# A nanobody against the mixed acidic and hydrophobic face of a 3'-5' exonuclease

A surface that mixes carboxylates with hydrophobic side chains poses a chemical problem: a binder has to cover the greasy parts without leaving a buried charge unpartnered. This site, on a 3'-5' exonuclease from Pseudonocardiaceae, is such a surface, and the binder is a 124-residue nanobody. Every structure here is predicted, and every verdict on binding is drawn from those models rather than from measurement.

Target sequence: MNSTIPPAFDGRRLAVVDVEGNGQHPPEIVELGLLPISSPGEARGEDILGWLVRPSEPITTFVTRRVHGITNEDVARVPPWSAVADQVRSLLADRILVAHNASVEYKVLTSHLPAWEPALVLDSLRLAQVADMAALPGIGTQAIEGGLW

Starting nanobody: QVQLQESGGGLVQAGGSLRLSCAASGRISNVALMGWFRQAPGKEREFVAAIWVVAGRTYDADSVKGRFAISRDNAKNTVYLQMNSLKPEDTAVYYCAARNGYVVTFRAEEYDYWGQGTQVTVSS

A model of the two together, with the target as the first chain:
Amino acid sequence: MNSTIPPAFDGRRLAVVDVEGNGQHPPEIVELGLLPISSPGEARGEDILGWLVRPSEPITTFVTRRVHGITNEDVARVPPWSAVADQVRSLLADRILVAHNASVEYKVLTSHLPAWEPALVLDSLRLAQVADMAALPGIGTQAIEGGLW
Amino acid sequence: QVQLQESGGGLVQAGGSLRLSCAASGRISNVALMGWFRQAPGKEREFVAAIWVVAGRTYDADSVKGRFAISRDNAKNTVYLQMNSLKPEDTAVYYCAARNGYVVTFRAEEYDYWGQGTQVTVSS
Repeated sequence: MNSTIPPAFDGRRLAVVDVEGNGQHPPEIVELGLLPISSPGEARGEDILGWLVRPSEPITTFVTRRVHGITNEDVARVPPWSAVADQVRSLLADRILVAHNASVEYKVLTSHLPAWEPALVLDSLRLAQVADMAALPGIGTQAIEGGLW
Repeated sequence: QVQLQESGGGLVQAGGSLRLSCAASGRISNVALMGWFRQAPGKEREFVAAIWVVAGRTYDADSVKGRFAISRDNAKNTVYLQMNSLKPEDTAVYYCAARNGYVVTFRAEEYDYWGQGTQVTVSS
């Protein structure tokens, strides 16, 4: 099973994203996974990039214990979102956004990236279950399914 | 500017355990991520595990999840790979790697510093 992206997207650049939040309202990003894909059928799990982010409000015990396992101690000494935002925006530029629960990722990302708008948003359980992505611990879209509501 | 020295490799029977160590020295204050890769004969170097040096969050390849555990001892500037339930397919040269910057990556070419490697051989 070498490709999960339909050939209709040939020539289009994609970004598969996965976001973990701090459990607050409004939510803040504490971990972001991003798989840039330049050619459908050539998704490589090794190309996944990840950021651990220090939120301004603490991570709730509920999301740490029930959703993603990330503690306040884990993020105490890593950069805040403002230090990584420009890099993330650059990597998402001119790419179709792909996420398992895309409305959640879209909302959180647009609130964290002013003036950024994806060309198109795809919601894909199949991409979250791609064996290459499922092989990368801690940066899987399945880990977000229960945490950002 | 950063030197990595692996130790702990060797020959072990299937089902056995080994612990690899990687001691870091030099200008290590900028090293944010350390990890392990492995390379079997005729294959590409593949990601095994990584750890944020200051944060303690870890990442494991699916092929080793539940069997291998990466950990750190910051007082000794050393990262460990505990390998349990070893299988013949775990046979490879294991390399310690490190990178500057606060982005986790699973691509070997994105790591700035490398050790010389240590052989792990798992016999049936």

Residues are numbered sequentially along each chain, not by an antibody scheme. The nanobody's CDR3 lies along the target's Glu46 to Trp51 and reaches Val78 and Pro79, while CDR2 meets the target's Glu31, Leu52, Ile70, Asp74 and Arg77. Each step mutates the running best and is compared with it.

## CDR3 along the target strand

Step 1, W52F+V103L+R107S, gives a far poorer predicted binder. In the starting design, the nanobody's Trp52 rests on the target's Leu52, Val103 lies against Leu49 and Trp51, and Arg107 forms a salt bridge with Asp47. Serine cannot replace that ion pair, and both hydrophobic contacts change shape. The variant has no reliable placement on the target, so the blame cannot be divided.

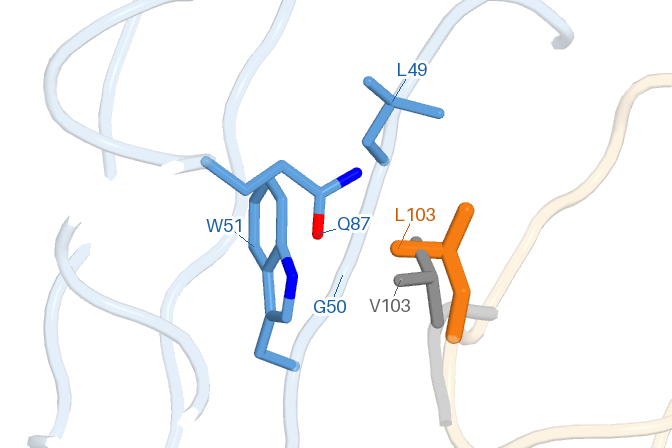
V103L beside the target's Leu49, Gly50 and Trp51, with the old side chain gray, the new one orange and target residues blue. Each close-up shows one of several predicted models, with close polar atoms joined by dashes; some don't hold up in repeat predictions, and the text doesn't count them.

Step 2 is T105I+F106D+R107F, and predicted binding is much poorer. The nanobody's Thr105 only grazes the target, but Phe106 covers the target's Glu46, Ile48 and Leu136. The mutations bring a carboxylate toward Glu46 and remove the partner of Asp47, which plausibly explains why no convincing complex forms.

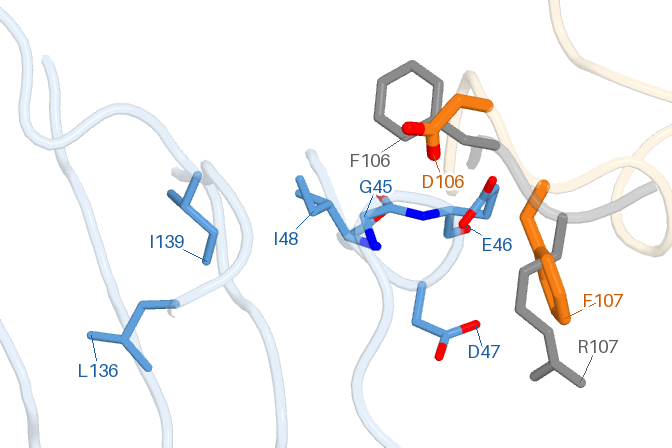
F106D and R107F near the target's Glu46, Asp47, Ile48 and Leu136.

With R57Y+Y102W+V103N, step 3 yields a much poorer predicted binder. The nanobody's Arg57 normally pairs with the target's Glu31 and lies across Leu52 and Ile70, while Tyr102 sits on Val78 and Pro79. The variant gives up that charge, enlarges the ring at 102 and puts an amide on the hydrophobic patch at 103. Any of these could account for its uncertain placement.

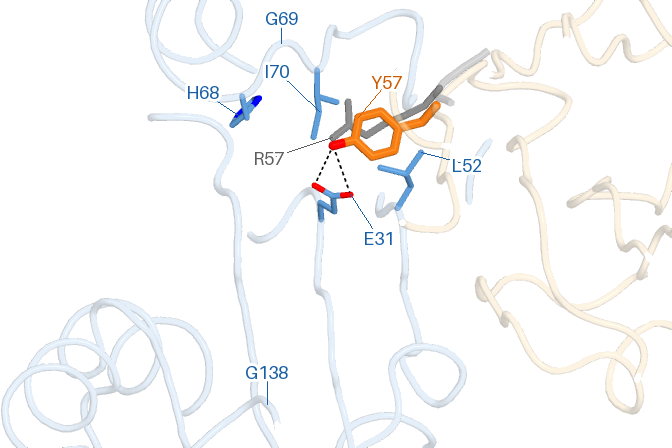
R57Y among the target's Glu31, Leu52, His68 and Ile70.

Step 4, A55D+V103T, is also far poorer as a predicted binder. The nanobody's Ala55 touches the target's Asp74, so aspartate risks repulsion there. Threonine keeps valine's shape but offers a hydroxyl to the target's Leu49 and Trp51. The model settles on no trustworthy pose.

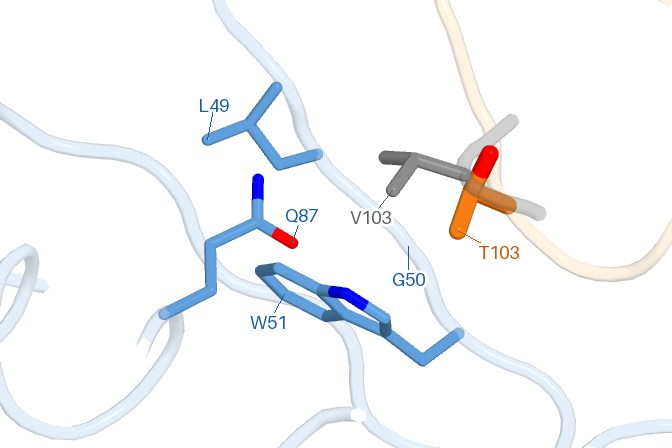
V103T beside the target's Leu49, Gly50 and Trp51.

## CDR2 against Asp74 and Glu31

Step 5 makes A55S alone, and the result is a far poorer predicted binder. Serine still touches the target's Asp74, but the nanobody's Tyr59 loses its hydrogen bond to Glu31. Since even a neutral hydroxyl is costly, position 55 may tolerate little extra size or polarity, although the contacts hardly explain so large a drop.

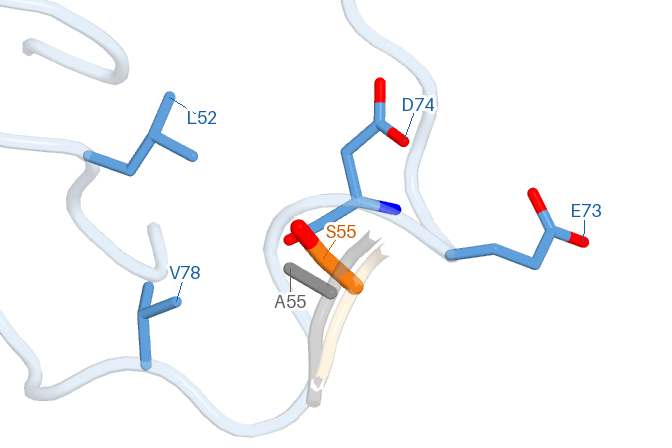
A55S near the target's Leu52, Glu73, Asp74 and Val78.

In step 6, Y59R+F106M produces a much poorer predicted binder. It removes the tyrosine hydroxyl that bonds to the target's Glu31 and replaces the ring on Ile48 and Leu136 with a flexible chain. No dependable new contacts can be read from the model.

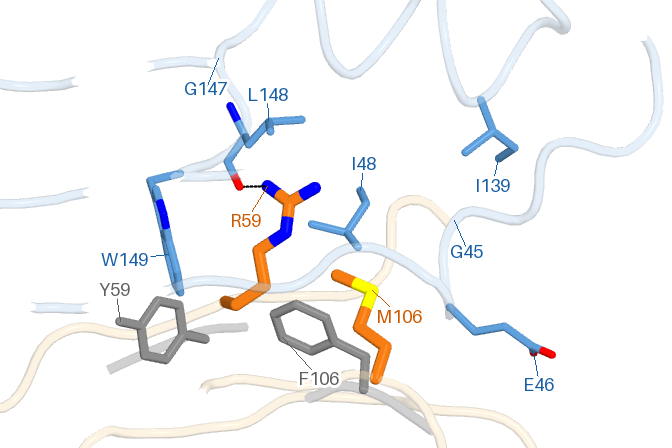
F106M and Y59R, with the target's Glu46, Ile48, Ile139 and Trp149.

Step 7 isolates Y59R, which is again a far poorer predicted binder, with no secure pose. This mutation is therefore enough to account for step 6, leaving methionine at 106 unjudged. Arginine looks like a natural partner for the target's Glu31, but the nanobody's Arg57 already fills that role. Tyrosine's rigid ring and neutral hydroxyl probably fit better than a second cation.

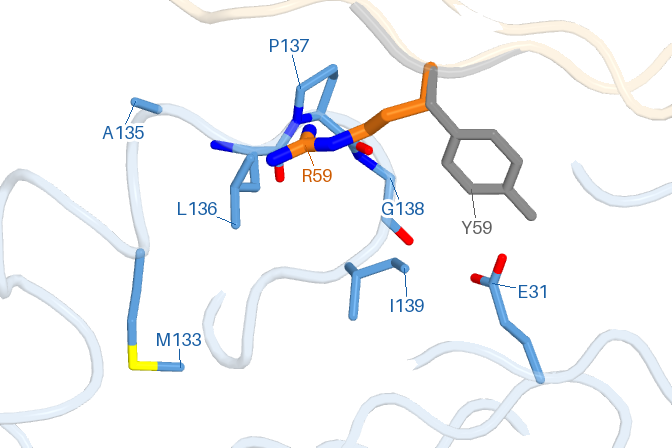
Y59R laid onto the earlier design's pose, near the target's Glu31, Leu136 and Pro137.

## The patch around Glu46 and Ile48

F106W, step 8, makes a much poorer predicted binder. The indole keeps the target's Glu46 and Ile48 but trades Leu136 for Leu49, and the nanobody shifts. Its Arg57 gains a hydrogen bond to the backbone of the target's His68 yet leaves Leu52, and its Val54 leaves Arg77. The larger ring seems to disturb the seating of CDR2.

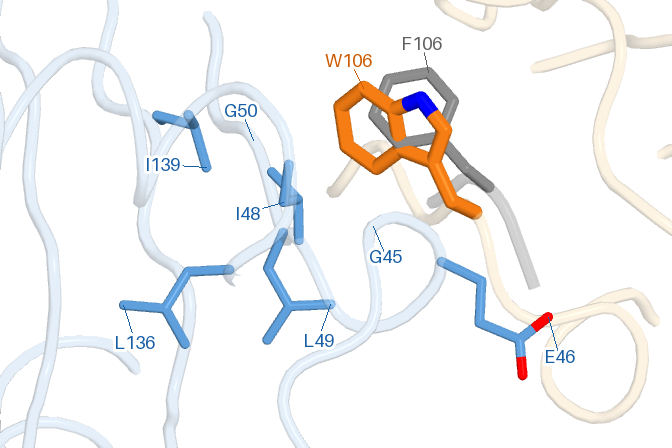
F106W among the target's Glu46, Ile48, Leu49 and Leu136.

Step 9, F106R, gives a better predicted binder and becomes the running best. Of phenylalanine's partners, arginine keeps only the target's Glu46. Elsewhere, the nanobody's Tyr59 and Val104 gain contact with the target's Trp149, and Arg57 bonds to the His68 backbone. That bond also appears with F106W, so it is not sufficient for improvement. More likely, a flexible cation suits this acidic neighborhood better than a ring, though no salt bridge from it appears at this step.

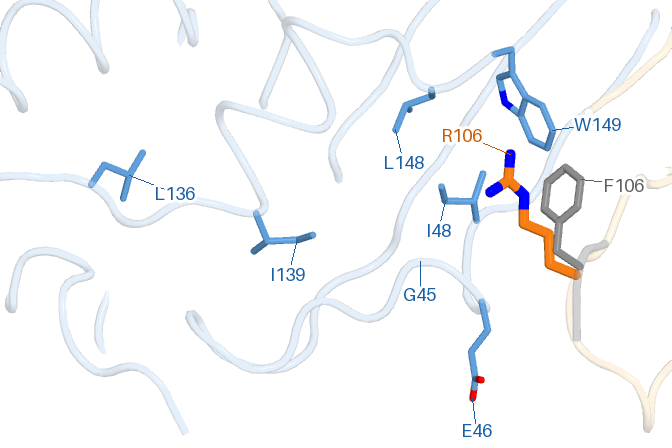
F106R near the target's Glu46, Ile48, Leu136 and Trp149.

## Around Arg77 and the edges of the loops

Step 10 adds V54S+G101E, and this better predicted binder takes over as the running best. The nanobody's Val54 lay against the target's Arg77, whereas serine only brushes Glu73, Arg77 and Val78. Position 101 makes no steady contact before or after, and the nanobody's Lys65 gains a hydrogen bond to the backbone of the target's Trp149. A small polar residue may suit the charged rim, but neither mutation can be credited separately.

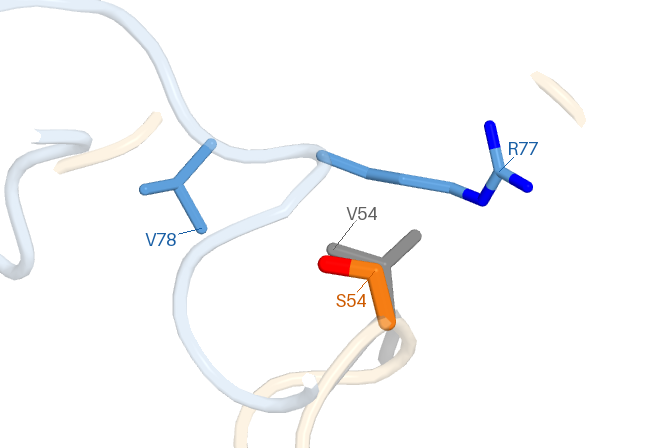
V54S beside the target's Arg77 and Val78.

Step 11, S54Q+R57D, is a far poorer predicted binder and cannot be placed with confidence. Glutamine lengthens a side chain that scarcely meets the target. The likelier culprit is aspartate, which faces the target's Glu31 with a like charge and is too short to reproduce arginine's contacts with Leu52, Ile70 and His68.

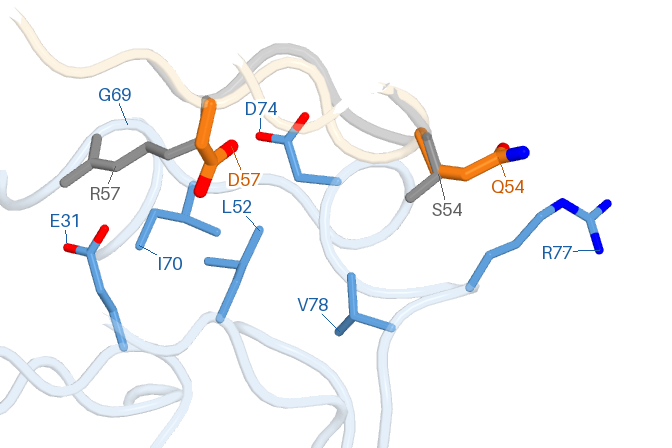
R57D and S54Q laid onto the earlier design's pose, with the target's Glu31, Leu52, Ile70 and Arg77.

T105I on its own, in step 12, leaves a poorer predicted binder. Where threonine skims the target's Ile48 and Leu49, isoleucine presses on Leu49, and the nanobody's Tyr102 and Arg106 pick up Val78 and Ile48 respectively. However, its Val103 loses Leu49, and both Val104 and Lys65 lose Trp149. The added hydrophobic bulk appears to displace a neighbor's contact instead of supplementing it.

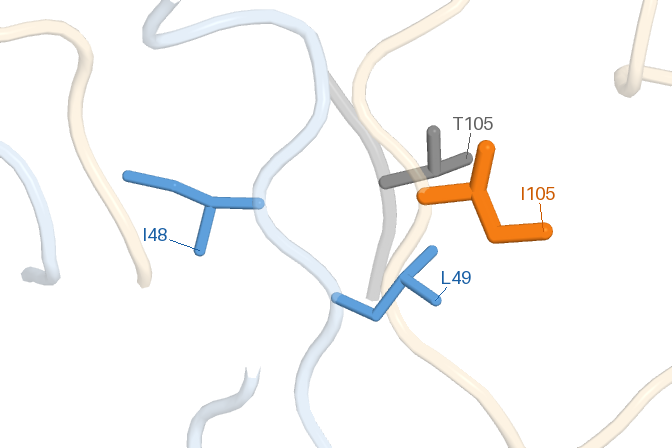
T105I beside the target's Ile48 and Leu49.

## The helix at Asp74 and the strand at Gly50

Step 13, W52I+G56R, is about as good a predicted binder as the running best, which stays in place. Isoleucine keeps the target's Leu52 but loses tryptophan's contact with Trp51. At 56, glycine's backbone hydrogen bond to the target's Asp74 gives way to arginine salt bridges with Glu73 and Asp74. The nanobody's Tyr102 gains Val78, while Lys65 loses its bond to Trp149. Gains and losses may simply cancel.

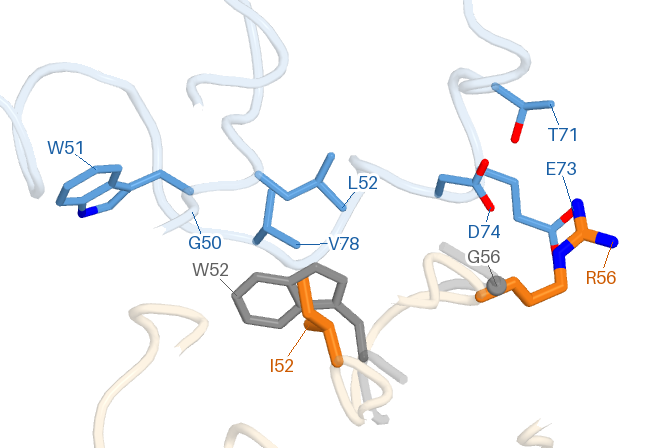
W52I and G56R with the target's Trp51, Leu52, Glu73 and Asp74.

Step 14 combines L33I+G56R+V104F into a better predicted binder, and these mutations are carried forward. The nanobody's residue 33 has no steady target contact in either form. Arg56 now keeps the backbone bond to the target's Asp74, without the salt bridges of step 13. Phe104, like valine, lies on the target's Gly50 and bonds to it backbone to backbone. Contacts with Trp149 disappear from nanobody positions 59, 65, 104 and 106. A ring may cover the exposed backbone of a glycine well, but the contacts do not explain the gain, and no single mutation earns the credit.

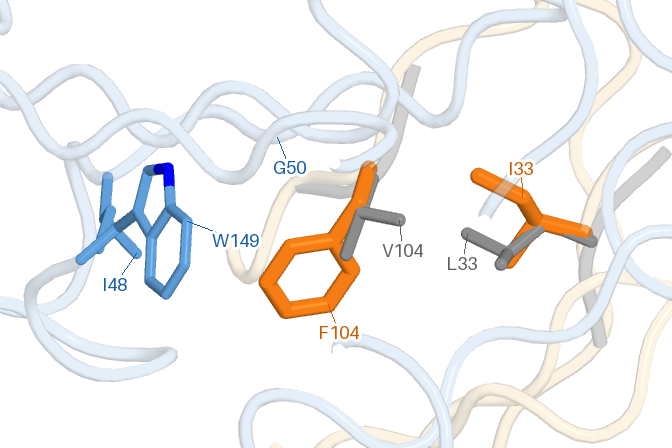
V104F and L33I, with the target's Ile48, Gly50 and Trp149.

After Y102F, step 15, the predicted binder is neither better nor poorer to any clear degree, and the running best is kept. Phenylalanine sits on the target's Val78 and Pro79 just as tyrosine does, suggesting that the hydroxyl contributes little.

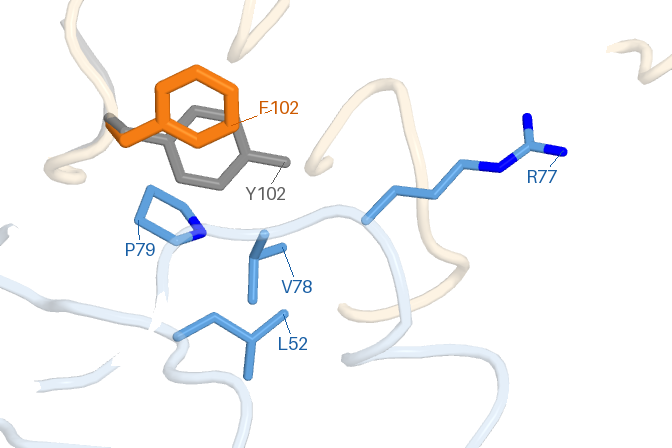
Y102F near the target's Arg77, Val78 and Pro79.

## The whole interface

The best design overall comes from step 14 and carries L33I+V54S+G56R+G101E+V104F+F106R. It is a far better predicted binder than the starting nanobody, with a confidently modelled interface in which its Arg106 also forms a salt bridge with the target's Glu145.

Final nanobody: QVQLQESGGGLVQAGGSLRLSCAASGRISNVAIMGWFRQAPGKEREFVAAIWVSARRTYDADSVKGRFAISRDNAKNTVYLQMNSLKPEDTAVYYCAARNEYVFTRRAEEYDYWGQGTQVTVSS

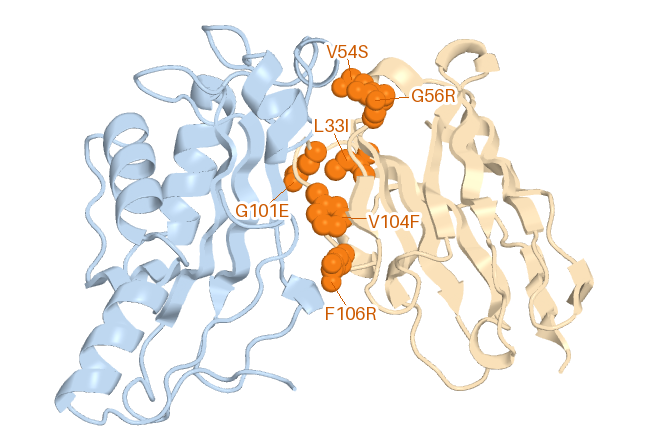
The final complex, with the target pale blue, the nanobody pale orange and side chains that differ from the start as orange spheres.

The predictions favor a hydrophobic center flanked by well-placed arginines. In the center, the nanobody's Val103 covers the target's Leu49 and Trp51, Phe104 pairs with the Gly50 backbone, Trp52 meets Trp51 and Leu52, and either tyrosine or phenylalanine at 102 covers Val78 and Pro79. Around them, Arg57 and Tyr59 engage the target's Glu31, Arg106 meets Glu46 and Glu145, and Arg107 pairs with Asp47. The target's Asp74 is served by a small alanine at 55 and the backbone at 56.

The clearest things to avoid in these models are serine at nanobody position 55, arginine at 59, tryptophan at 106 and isoleucine at 105, each tested alone. The predictions also disfavor acids facing the target's carboxylates and replacement of Arg57, Val103 or Arg107, though that evidence comes only from combined mutations.